Student: The target is a bacterial four helix bundle protein with this sequence: MPRYEELGVWQLANKLVMEVCRIVNQYPREATCNDLAIQMKGSAMGVAMNIAEGHSQQTLDEYRHFLEAAMNSLRDIILFLRISHQNQLINEASYNFLLKEYERVKCLVLSIVKWIENETNNSAIAA

The starting design is an antibody Fv, made of heavy and light variable domains: VH: EVQLVQSGAEVKKPGESLKISCKGSGYTSIKDSIGWVRQMPGKGLEWMGIIIRFISLIRYSPSFQGQVTISADKSITTAYLQWSSLKASDTAMYYCARKSPGSVSVMDHWGQGTLVTVSS VL: DIVMTQTPLSSPVTLGQPASISCRSSQSVVNSNGKTKLYWLQQRPGQPPRLLIYEVSNRVSGVPDRFSGSGAGTDFTLKISRVEAEDVGVYYCMQSLYFPFTFGGGTKVEIK

How does it sit on the target?

Tutor: Its placement is uncertain, so no contacts can be assigned to it. All structures and binding effects here are computed predictions, not experimental measurements. Residues are numbered sequentially along each chain, not by an antibody convention. Each mutant is made from, and compared with, the current lead, meaning the best design so far.

Student: What does light Tyr98Asn do?

Tutor: It gives a poorer predicted binder. A large aromatic side chain in CDR-L3 becomes a small amide, but neither version has a reliable pose, so contacts cannot explain the loss. The starting design stays.

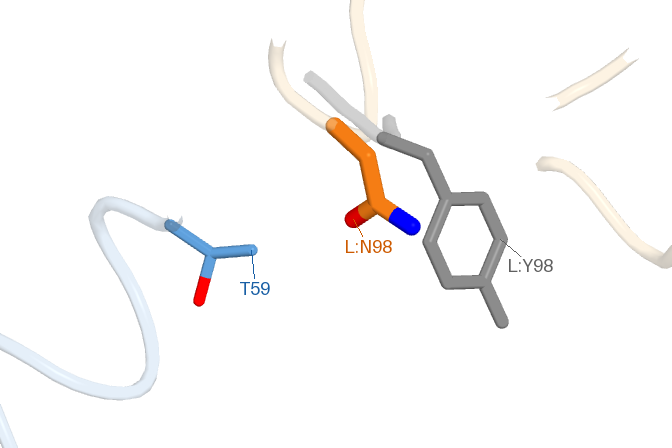
Light Tyr98Asn is shown near target Thr59, with the old binder laid onto the new pose, the old side chain gray, the new one orange and target residues blue. Here and below, any dashes link polar atoms that lie close in one sampled model; some don't hold up in repeat predictions, and the text doesn't count them.

Student: And heavy Leu57Phe?

Tutor: This mutant is expected to be a weaker binder, and it is set aside. The CDR-H2 position stays hydrophobic while gaining a bulky, rigid ring. With the placement still unresolved, there is no telling what that ring meets.

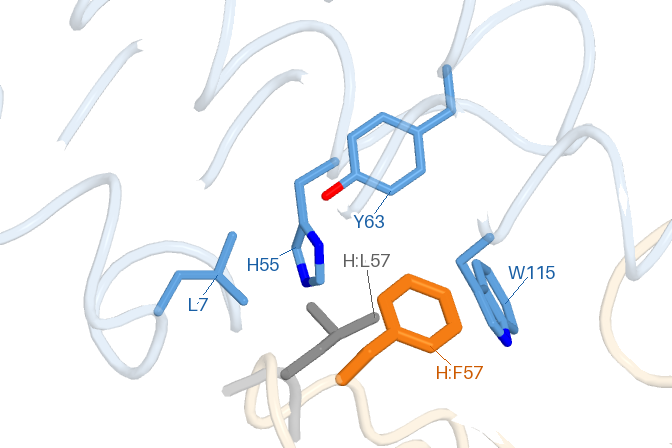
Heavy Leu57Phe is shown with target Leu7, His55, Tyr63 and Trp115.

Student: What about heavy Ile58Tyr with light Asn33Tyr and Lys35Ile?

Tutor: Predicted binding is about the same, so none is kept. Together they add rings to CDR-H2 and CDR-L1 and remove a positive charge from CDR-L1, yet no dependable pose emerges. Their separate effects are unknown.

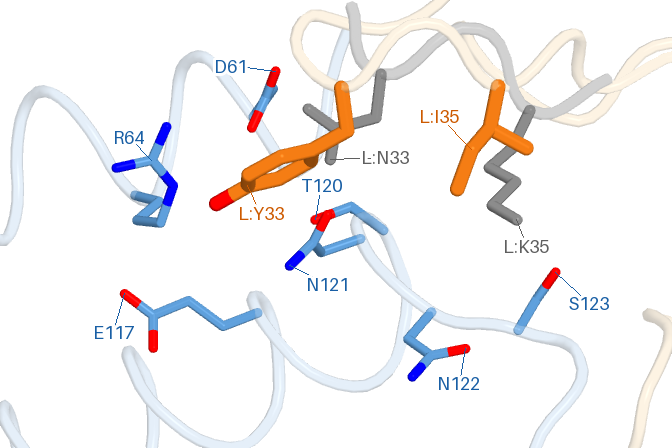
Light Asn33Tyr and Lys35Ile are shown with target Asp61, Arg64, Glu117, Thr120, Asn121, Asn122 and Ser123.

Student: How does heavy Asp108Glu fare?

Tutor: The mutant is a better predicted binder and becomes the current lead. This CDR-H3 side chain keeps its negative charge and grows by one methylene group. The antibody now has a credible pose, although heavy Glu108 makes no consistent contact with the target. An indirect effect on loop shape is possible, but the contacts do not explain the gain.

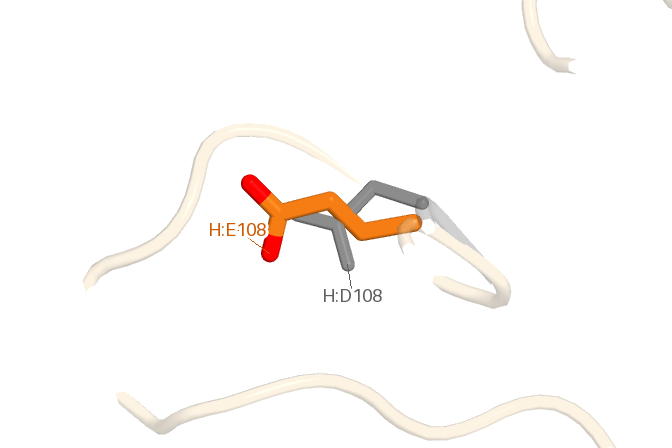
Heavy Asp108Glu is shown with the old binder laid onto the new pose and no target residue close enough to draw.

Student: What happens with light Tyr98Arg?

Tutor: It is expected to be a far stronger binder, and it takes over as the current lead. The tyrosine rests against target Thr59. The arginine lies against both Gln58 and Thr59 in that target loop and forms a salt bridge with target Glu62 on the adjoining helix. Its long, positively tipped side chain probably suits the site because it can pack and reach the acid at once. The gain comes even though light Glu55 loses its hydrogen bond and packing with target Ser123, and light Leu97 loosens from target Thr59.

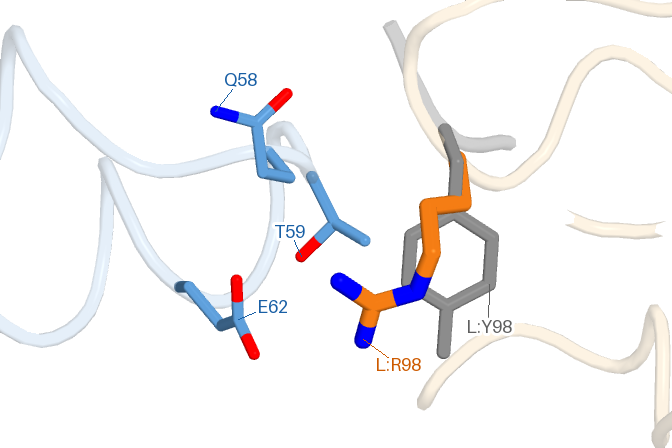
Light Tyr98Arg is shown with target Gln58, Thr59 and Glu62.

Student: Suppose heavy Ile52Val and Val106Thr come with light Leu97Tyr?

Tutor: That makes a better predicted binder, and all three are carried into the current lead. In CDR-L3, light Leu97 only grazes target Gln58 and Thr59, whereas the tyrosine packs against Thr59 and hydrogen bonds to target Asp61. Heavy residue 52 in CDR-H2 leans on target Trp115 before and after, and heavy residue 106 in CDR-H3 has no lasting contact in either form.

The pose also shifts, bringing heavy Arg59 against target Arg3, which adds packing but puts like charges close together. The tyrosine's ring and hydroxyl are a plausible source of the gain, though no single substitution can take the credit.

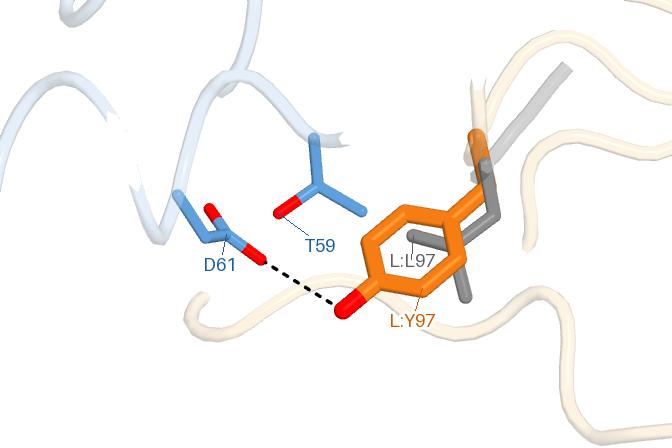
Light Leu97Tyr is shown with target Thr59 and Asp61.

Student: What does light Phe99Tyr do?

Tutor: It gives a comparable predicted binder, and the current lead stays. Both rings in this CDR-L3 position lie against target Gln58, and both residues make a backbone-to-backbone hydrogen bond with it. The added hydroxyl appears to contribute little.

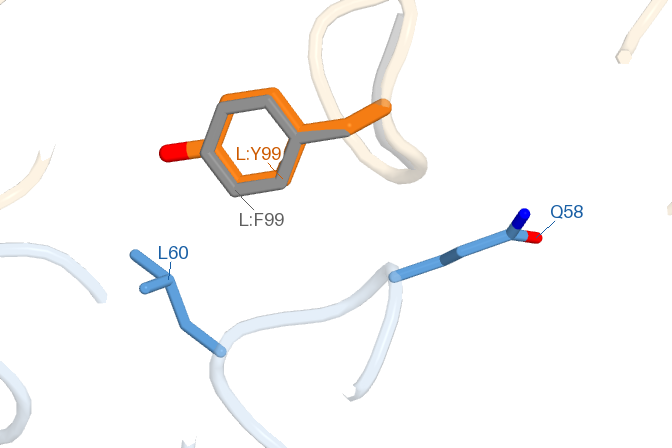
Light Phe99Tyr is shown with target Gln58 and Leu60.

Student: And heavy Ile55Lys with light Asn31Tyr and Phe99Thr?

Tutor: This is a far poorer predicted binder, and it is dropped. In the current lead, heavy Ile55 in CDR-H2 sits against target Ile112 and Trp115, light Asn31 in CDR-L1 hydrogen bonds to the backbone of target Thr120, and light Phe99 engages target Gln58. The mutant can no longer be placed reliably. Putting a charge on a hydrophobic patch could be costly, as could replacing the amide or removing the ring, but this mutant cannot separate those effects.

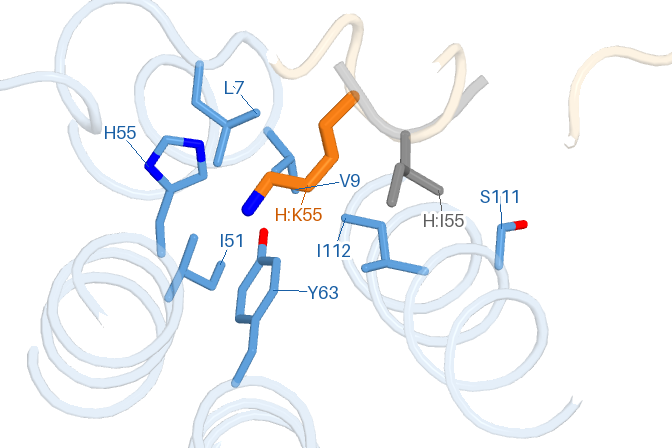
Heavy Ile55Lys is shown with the mutant laid onto the earlier design's pose, among target Leu7, Val9, Ile51, His55, Tyr63, Ser111 and Ile112.

Student: How about light Arg98Ser?

Tutor: It is expected to be a weaker binder, so arginine stays. Serine only brushes target Gln58 and Thr59 and has no salt bridge to target Glu62. Neighbouring light Tyr97 also loses its hydrogen bond to target Asp61. This supports the inference that reach and positive charge matter here, a combination that serine, asparagine and tyrosine all lack.

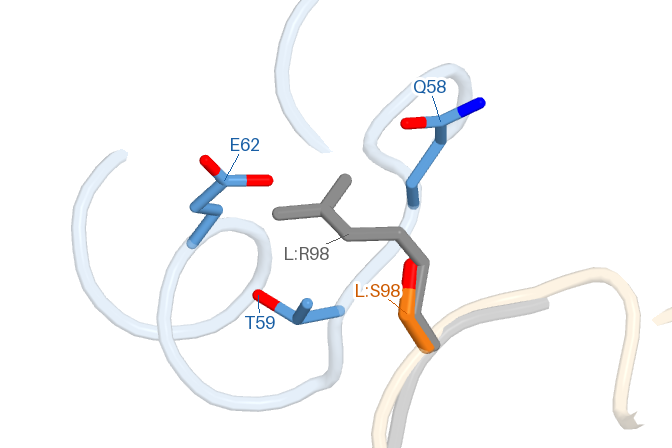
Light Arg98Ser is shown with target Gln58, Thr59 and Glu62.

Student: What comes of heavy Ser100Val and Pro101Ser with light Phe99Tyr?

Tutor: Expected binding is essentially unchanged, and the current lead holds. In CDR-H3, heavy residue 100 skims target Glu119 either way. Heavy Pro101 packs against target Trp115 and hydrogen bonds through its backbone to target Asn118, while the serine makes only glancing contact with target Trp115 and Glu119. Heavy Arg59 stops packing against target Arg3, and light Tyr99 preserves the contacts with target Gln58. The contacts do not explain why these losses cost so little.

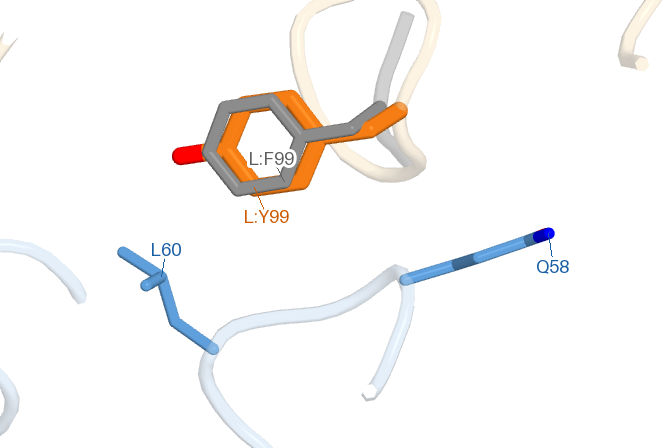
Light Phe99Tyr is shown with target Gln58 and Leu60.

Student: What about heavy Ile55Pro?

Tutor: The result is a far poorer predicted binder and is not kept. Proline still meets target Ile112 and Trp115, and adds target Ser111. Around it, however, heavy Phe54 and heavy Lys31 of CDR-H1 both lose their packing against Trp115, and Lys31 loses its backbone hydrogen bond to it, although heavy Leu57 gains contact with that ring. Proline restricts the backbone and lacks an amide hydrogen, so it may reshape CDR-H2 and disturb the fit around the tryptophan.

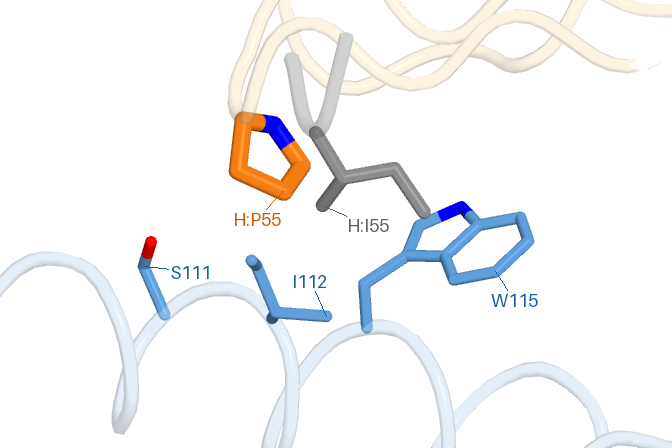
Heavy Ile55Pro is shown with target Ser111, Ile112 and Trp115.

Student: How does light Asn31Tyr do alone?

Tutor: That mutant is expected to be a weaker binder, so asparagine remains. The hydrogen bond to the target Thr120 backbone gives way to packing against target Leu60, Asp61 and Thr120. Heavy Gly102 and light Lys37 gain hydrogen bonds to the backbones of target Asn118 and Glu119, respectively, and light Lys35 meets target Asn121. But target Asp61 loses its packing with light Ser32 and its hydrogen bond with light Tyr97. The ring may disrupt a polar arrangement worth more than the added contacts.

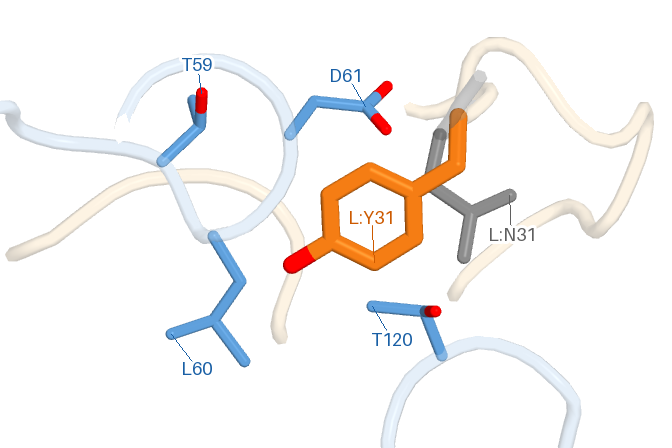
Light Asn31Tyr is shown with target Thr59, Leu60, Asp61 and Thr120.

Student: And heavy Arg53Gln with light Val60Tyr and Phe99Tyr?

Tutor: They yield a poorer predicted binder and are set aside. Neither heavy residue 53 in CDR-H2 nor light residue 60 in CDR-L2 touches the target consistently, before or after, and light residue 99 keeps its hold on target Gln58. Packing disappears between heavy Arg59 and target Arg3, and between heavy Pro101 and target Trp115. Similar losses are tolerated in the mutant containing heavy Pro101Ser, so the cause is unclear.

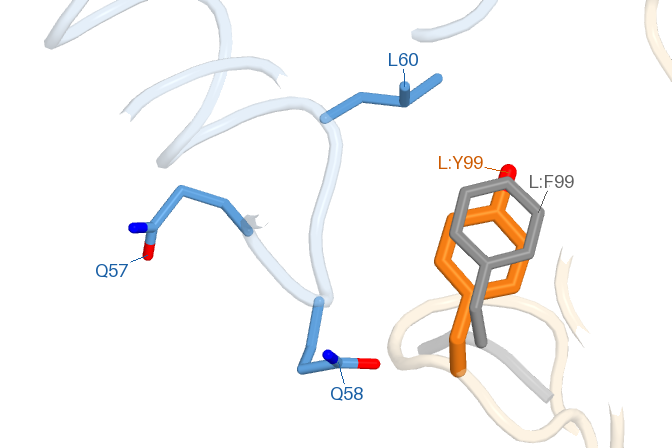
Light Phe99Tyr is shown with target Gln57, Gln58 and Leu60.

Student: What happens with heavy Gly102Ala plus light Asn33Glu and Tyr39Phe?

Tutor: This mutant is expected to be a far weaker binder and is dropped. In CDR-H3, heavy Gly102 has a backbone hydrogen bond to target Glu119, which alanine loses. In CDR-L1, light residue 33 trades hydrogen bonds with target Thr120 and Asn121 for a salt bridge with target Arg64. Light residue 39, previously without a stable contact, meets target Ala124 and Ile125.

The pose shifts, with heavy Lys99 touching those same residues and heavy Trp47 reaching target Ala127, while heavy Pro101 leaves target Trp115 and heavy Arg59 leaves target Arg3. Contacts with the target's tail may be a poor exchange, but no one substitution can be blamed.

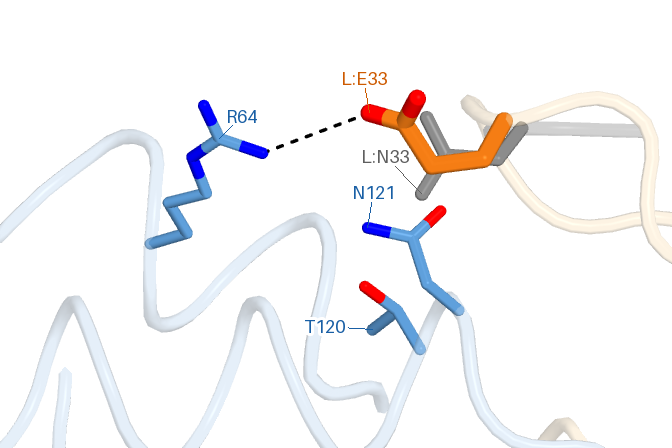
Light Asn33Glu is shown with target Arg64, Thr120 and Asn121.

Student: Which design is best overall?

Tutor: The one carrying heavy Ile52Val, Val106Thr and Asp108Glu with light Leu97Tyr and Tyr98Arg. It is a far better predicted binder than the start, with an interface modelled at moderate confidence. Its sequence is: VH: EVQLVQSGAEVKKPGESLKISCKGSGYTSIKDSIGWVRQMPGKGLEWMGIIVRFISLIRYSPSFQGQVTISADKSITTAYLQWSSLKASDTAMYYCARKSPGSVSTMEHWGQGTLVTVSS VL: DIVMTQTPLSSPVTLGQPASISCRSSQSVVNSNGKTKLYWLQQRPGQPPRLLIYEVSNRVSGVPDRFSGSGAGTDFTLKISRVEAEDVGVYYCMQSYRFPFTFGGGTKVEIK

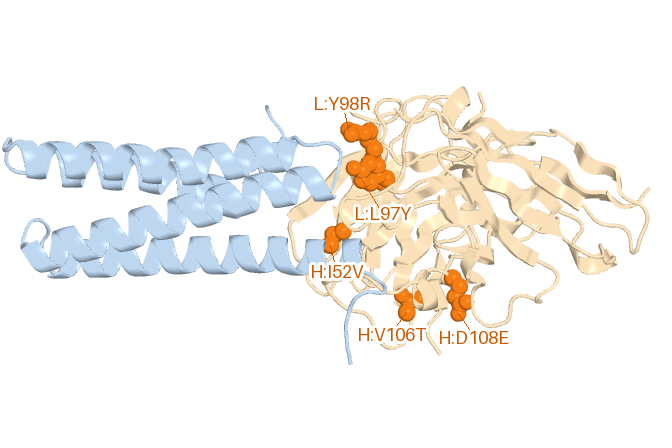
The whole final complex is shown with the target pale blue, the binder pale orange and the side chains that differ from the start as orange spheres.

Student: So what does this target want from a binder?

Tutor: The predictions most clearly favor a long, positive side chain at light 98, where arginine lies along target Gln58 and Thr59 and pairs with Glu62. Beside it, light Tyr97 reaches target Asp61, and light 99 accepts phenylalanine or tyrosine. Small polar residues at light 31 to 33 supply hydrogen bonds to target Asp61, Thr120 and Asn121.

The favored design also surrounds target Trp115 with hydrophobic heavy Val52, Phe54, Ile55 and Pro101, joined by heavy Lys31, though the proline appears replaceable. Heavy Lys99 and the heavy Gly102 backbone engage target Glu119, and glutamate is preferred to aspartate at heavy 108 despite having no steady contact.

The predictions argue against proline at heavy 55, tyrosine at light 31 and short neutral residues at light 98. Lysine at heavy 55, alanine at heavy 102 and glutamate at light 33 are also suspect, though only on the evidence of combined substitutions.